Target, an HK97 family phage prohead protease from Bacillaceae: MTKPLVISGYALCWNERAFIHDDQGKFYEQFLPGAFVDSIKKRNQTVRYSHFSSLDFASAETGQLTLFEDEKGLSFRIELENNHENRLLYNLVRDGQIRHVSVGFKNAEFKVTKRGRRSFRLIKRAELVEISIVENPAYKTSIVRVGCNNSRLELISKIDKALSR

Starting minibinder, the initial template: YDLEEMEKAMKKFVEKYPDDDEDEVIEIIKEFWFDLVSKNGGDNEEQRKKSKRMLPILLIMFLKFKRKREEEKKAKEQ

Predicted starting complex, target first:
């Protein structure tokens, strides 16, 4: 009987400000509560490493990835298939070699505010595409740890698995 | 270090060493990684810490590409 490989944590916390430097320039970004409520109901998100589709580890469609917005942020539970490469990934998380995640999203609805020369995006709604295990997260309070101490996520995970059958 | 370059290298290793024992593959990956480190400024404390993380990541890449290649072969045989 193989032991399930579970990792969990927070992909981001509400109102945490991240500094973004991308092709569109430099700006600050934060997520407001409710940003993903409608998106996570679609159960079409995937778990990857560093946003590479070739390093796919789990999906919401299969019931492996469970997502829930709480008062702190966007929480997640990931159940990895118990195979050799996934055990290596689990051990990196267990040993603290990788501690963070990042979100992949699209179609963000946001307000822009400015303070001096700084631009701030307050994201009210977005389509969540993926949770990615990363070395250097945009949102530094993101965290991934082995196991799951969140009973609400555990219950939702059972429901998600039932719906995937 | 560019993760896409590492991904390409691991795909090439899967094609070149598809039947090699994992310990042999680990040595090949180590040679690739430390050669890359040598070309990019040599050995220091930050690079040693990164190696602890990156060597398992490279092996994970190799193993996932190997599994995918094996699954594709089985699908074609049916």
């Amino acid at each position: 009987m193989t032991k399930p490989l579970v990792i969990s944590g927070y992909a981001l916390c509400w109102n945490e400000r991240a500094f973004i430097h991308d092709d569109q320039g430099k700006f600050y970004e934060q997520f407001l509560p409710g940003a993903f409520v409608d998106s996570i109901k679609k159960r079409n998100q995937t778990v990857r490493y560093s946003h590479f589709s070739s390093l796919d580890f789990a999906s919401a469609e299969t019931g492996q990835l469970t997502l829930f917005e709480d008062e702190k942020g966007l929480s997640f539970r990931i159940e990895l298939e118990n195979n050799h490469e996934n055990r290596l990934l689990y051990n990196l998380v267990r040993d603290g070699q990788i501690r963070h995640v990042s979100v992949g999203f699209k179609n963000a609805e946001f307000k822009v505010t400015k303070r001096g020369r700084r631009s701030f995006r307050l994201i009210k709604r977005a389509e969540l595409v993926e949770i990615s295990i990363v070395e250097n997260p945009a949102y530094k309070t993101s965290i991934v740890r082995v196991g799951c101490n969140n009973s609400r996520l555990e219950l939702i995970s059972k429901i998600d698995k039932a719906l995937s059958r | 270090y560019d993760l896409e370059e590492m991904e390409k290298a691991m795909k090439k290793f899967v094609e070149k060493y598809p039947d090699d024992d994992e310990d042999e593959v680990i040595e090949i990956i180590k040679e690739f990684w430390f050669d890359l480190v040598s070309k990019n400024g040599g050995d220091n404390e930050e690079q040693r810490k990164k190696s602890k993380r990156m060597l398992p990541i490279l092996l994970i890449m190799f193993l996932k590409f190997k599994r995918k290649r094996e699954e594709e072969k089985k699908a074609k045989e049916q």

All structures and binding effects here are inferred by computation rather than observed in experiments.

## Variant 1: R53I

Q: Does R53I make the binder stick better to the target?

A: Yes, predicted binding improves. In the binder's third helix, R53 forms a salt bridge with target E135. Isoleucine gives that up but rests against target Q97 and I98 as well as E135, suggesting that nonpolar packing is worth more here than an exposed charge pair. This variant becomes the template.

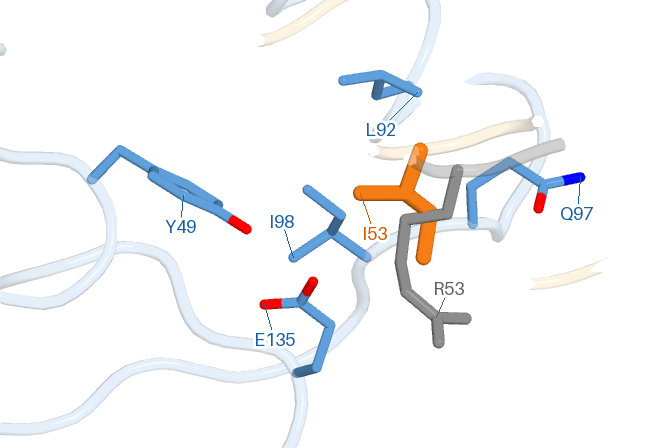
R53I near target Q97, I98 and E135, with the old side chain gray, the new one orange and target residues blue. In every panel, a dashed line is a polar contact in that particular model; the text goes by what most predictions agree on, which may be fewer bonds.

## Variant 2: L63A and R67A

Q: Do L63A and R67A strengthen the binder's hold?

A: No, modelled binding gets weaker. Both sit late in the third helix. L63 lies against target H84 and E85, while R67 touches target N83 and pairs with E85's charge. The small alanines keep only a contact from position 63 to E85. Either loss could be responsible, and the template stays.

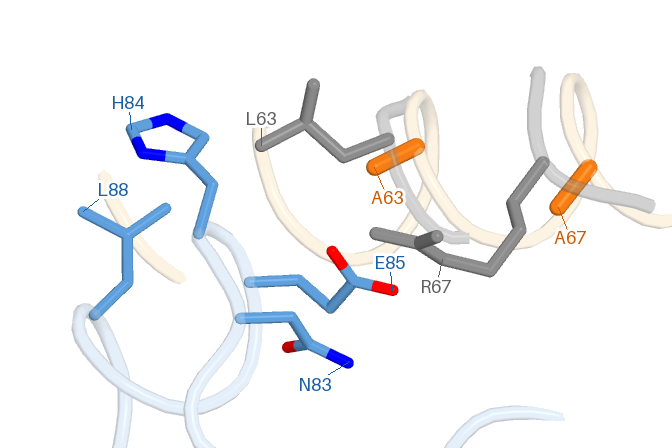
L63A and R67A beside target N83, H84 and E85.

## Variant 3: E22I and K64R

Q: How does the E22I, K64R variant compare with the template?

A: Its predicted affinity falls short. Isoleucine cannot make the hydrogen bond that E22, in the second helix, forms with target H84. At binder position 64, arginine keeps lysine's hydrogen bond to the target's D56 backbone but loses L55 and E85. The two effects cannot be separated, and neither edit is kept.

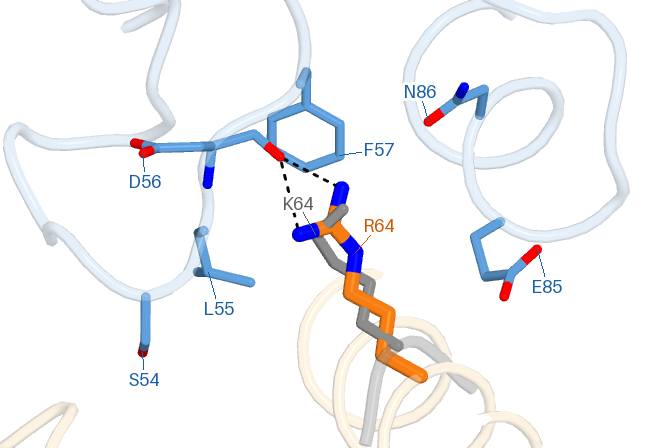
K64R near target L55, D56, F57 and E85.

## Variant 4: I60A and L63F

Q: Do I60A and L63F help the binder stick?

A: No, computed binding is worse. Binder I60 nestles among target F57, E85, L88 and L89. Alanine reaches only E85 and L88, probably underfilling this largely hydrophobic site. Binder F63 keeps target H84 but loses E85, so it may share the blame. Both edits are dropped.

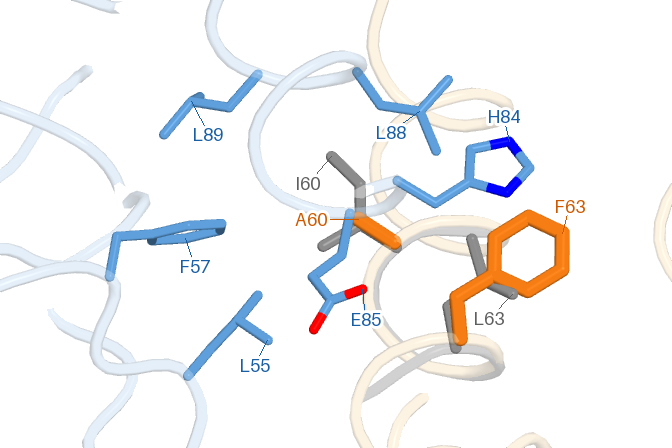
I60A and L63F among target F57, H84, E85, L88 and L89.

## Variant 5: I57V

Q: Does I57V tighten the binder's grip?

A: No, the grip is predicted to weaken. In the third helix, I57 spans target Y49 and L92. Valine, one carbon smaller, touches only Y49, so the site seems to prefer isoleucine's fuller shape. The template keeps I57.

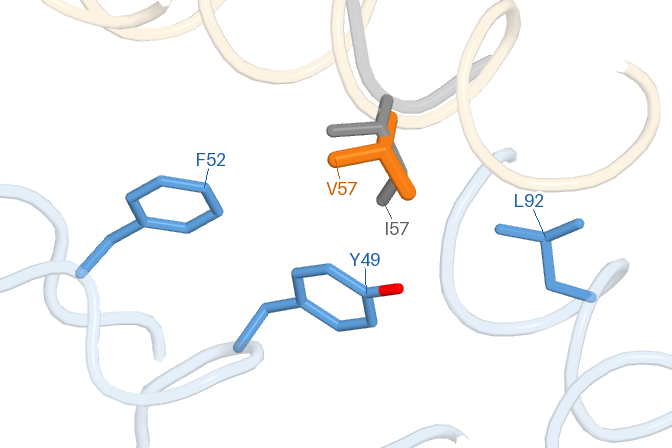
I57V beside target Y49 and L92.

## Variant 6: N40E

Q: How does N40E compare with the template in affinity?

A: The predictions match closely. Neither side chain at this second-helix position makes lasting contact with the target, so the added charge presumably has little to act on. The edit is not retained.

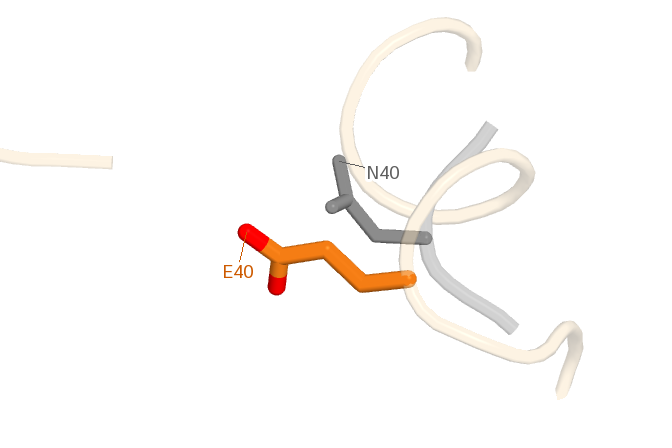
N40E, with no target residue close enough to draw.

## Variant 7: K52R and L59R

Q: Do K52R and L59R improve binding?

A: No, predicted binding stays roughly where it was. Binder position 52 only grazes target L92 and Q97 with either side chain. Binder R59 leans on target L88 as leucine does, perhaps through its hydrocarbon stem. Binder I57 also loses target L92, with no evident net cost. The template is unchanged.

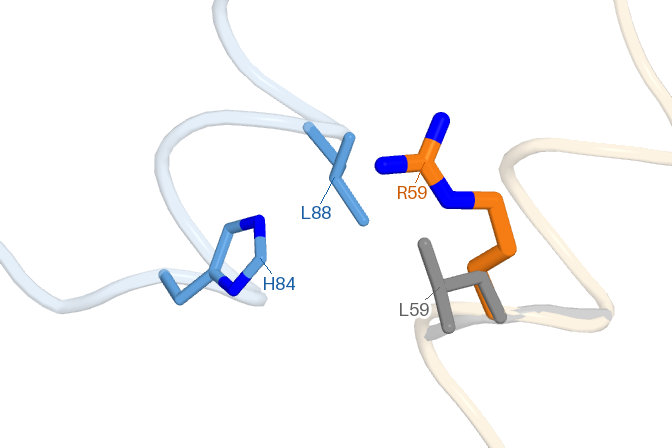
L59R near target H84 and L88.

## Variant 8: E22D and I26L

Q: Do E22D and I26L strengthen the hold on the target?

A: No, the modelled hold is about the same. Aspartate, though shorter, preserves E22's hydrogen bond and packing with target H84. Nearby in the second helix, position 26 has no steady target contact either way. Neither edit carries forward.

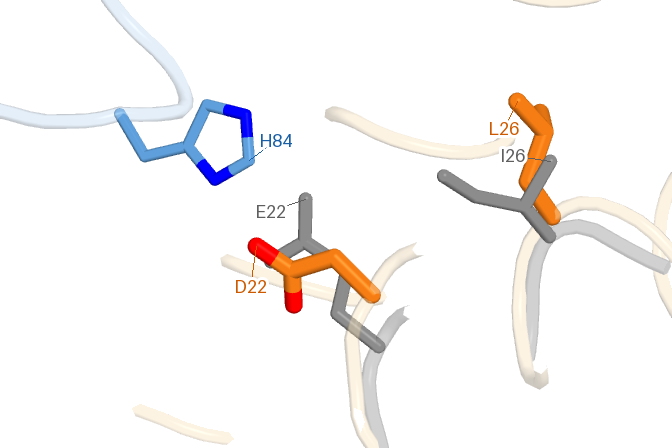
E22D and I26L, with target H84.

## Variant 9: L3S and L63R

Q: Where does the L3S, L63R variant stand against the template?

A: It falls far short in predicted affinity. In the first helix, L3 touches target Y49 and F52, whereas small, polar serine keeps only F52. Binder R63 loses target H84, and binder E22's hydrogen bond to that histidine disappears too. Poorer nonpolar packing at either site could explain the drop. Both edits are discarded.

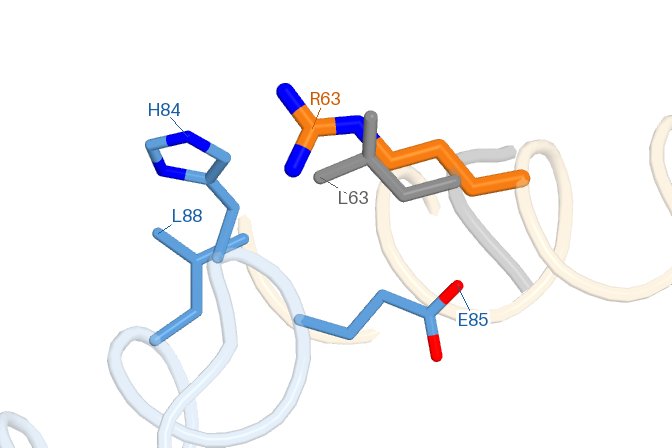
L63R beside target H84, E85 and L88.

## Variant 10: K52L and I57F

Q: Do K52L and I57F make the binder stick better?

A: No, computed binding is much worse. Binder L52 loses lysine's faint contacts, and binder F57 keeps target Y49 but not L92. Binder I53 also leaves target I98, and binder K64 loses its hydrogen bond to the D56 backbone. The bulky ring may unseat the helix, although K52L could contribute. The template stands.

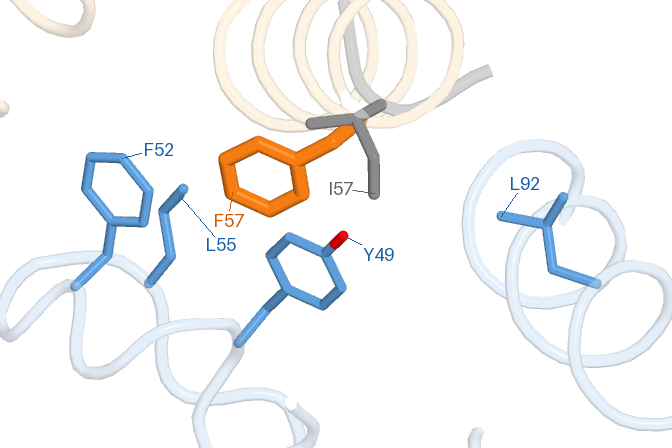
I57F near target Y49, F52, L55 and L92.

## Variant 11: E71A

Q: Does E71A reinforce the binder's hold?

A: No, expected binding stays about level. Position 71, toward the end of the third helix, has no steady target contact before or after. Binder K64 stops touching target E85, apparently at little cost. The edit is left out.

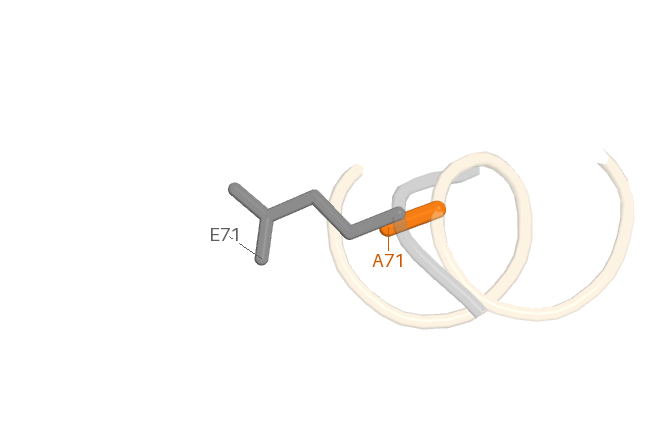
E71A, with no target residue near enough to show.

## Variant 12: Y1M and E7D

Q: How does the Y1M, E7D variant compare in affinity?

A: It is predicted to outperform the template. Binder position 1 makes no steady target contact in either form. In the first helix, D7 stays against target F52 but lacks E7's hydrogen bond to target S54. These contacts do not explain the gain, and neither edit can be credited alone. Both enter the template.

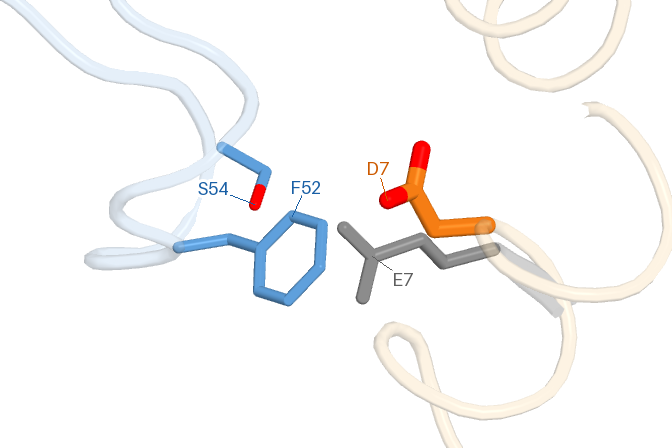
E7D beside target F52 and S54.

## Variant 13: D7A and M54Q

Q: Do D7A and M54Q improve binding to the target?

A: No, modelled binding is roughly unchanged. Binder A7 still touches target F52, suggesting that this contact needs no acidic group. In the third helix, Q54 gives up methionine's marginal contact with target Y49. The template remains as it is.

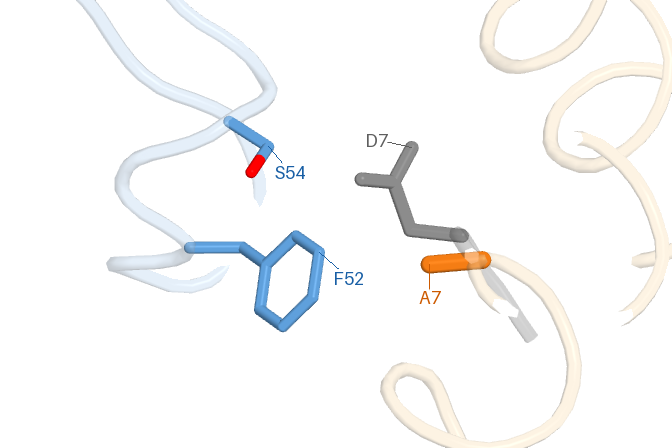
D7A near target F52 and S54.

## Variant 14: P56Q

Q: Does P56Q strengthen the binder's grip?

A: No, predicted binding gets much weaker. Proline and glutamine both touch target L92, but the binder's first helix rearranges its contacts: L3 leaves target Y49, and E4 and D7 leave target F52. New hydrogen bonds from D7 to target S53 and S54 do not compensate. Proline's compact nonpolar ring may suit L92 better, or it may shape the third helix so that the whole binder seats well. P56 stays.

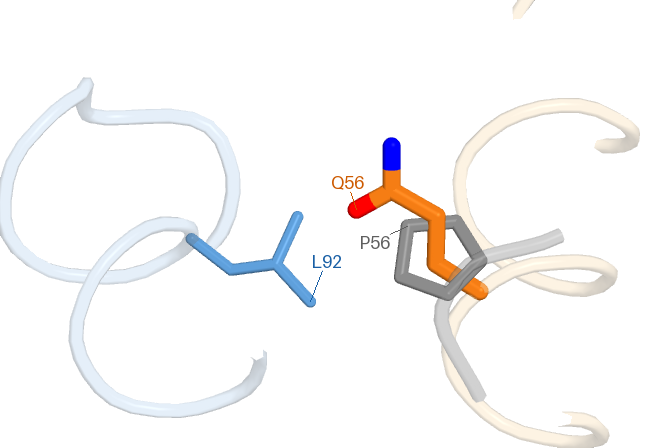
P56Q beside target L92.

## Variant 15: I60G

Q: How does I60G measure up to the template?

A: Its computed affinity falls far short. Without a side chain, binder G60 loses target F57 and L89 and only brushes E85 and L88. The first helix also loses contacts with target Y49 and F52. Glycine probably both empties the hydrophobic site and loosens the third helix. The template keeps I60.

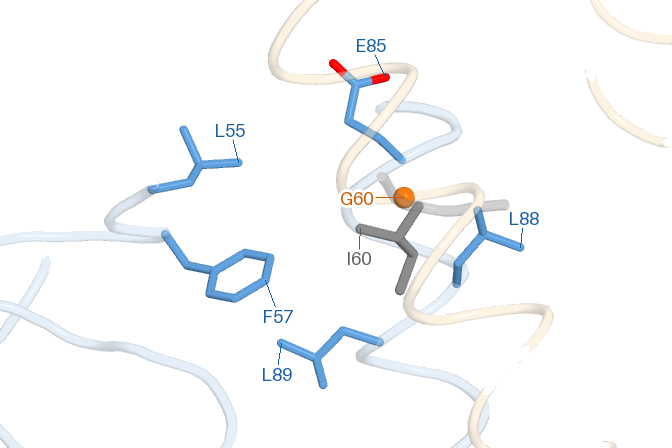
I60G among target F57, E85, L88 and L89.

## The resulting design

Variant 12 is the best overall, carrying Y1M, E7D and R53I. It is predicted to bind far better than the starting design, with a confidently modelled interface.

Final sequence: MDLEEMDKAMKKFVEKYPDDDEDEVIEIIKEFWFDLVSKNGGDNEEQRKKSKIMLPILLIMFLKFKRKREEEKKAKEQ

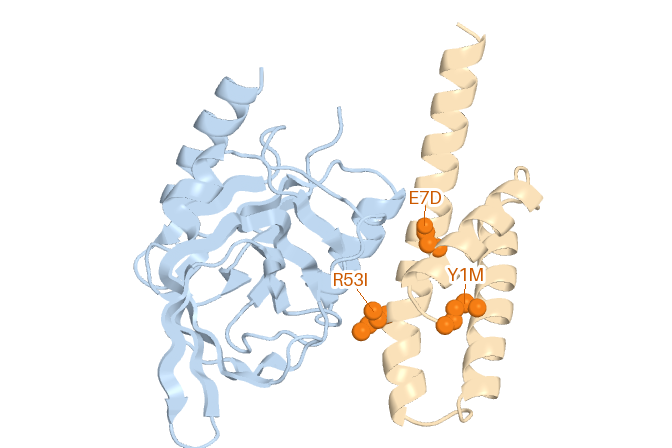
The final complex, with the target pale blue, the binder pale orange and side chains that differ from the start as orange spheres.

## What this target wants

The predictions favor a nonpolar face on the binder's third helix: I53 against target Q97 and I98, P56 against L92, I57 between Y49 and L92, and I60 among F57, L88 and L89. Single edits support each of these choices.

Evidence for the surrounding positions comes from paired edits and is less certain. It favors leucine at binder positions 3 and 63, an acid at 22 for target H84, lysine at 64 for the target's D56 backbone, and arginine at 67 for target E85. M1 and D7 help as a pair, for unclear reasons. Binder positions 40 and 71 tolerate the edits tried, and 59 appears to accept arginine.

The predictions argue against shrinking I57 or I60, replacing P56 with glutamine and, more tentatively, placing an aromatic ring at 57. They also discourage trading a snug nonpolar fit for an extra salt bridge or hydrogen bond.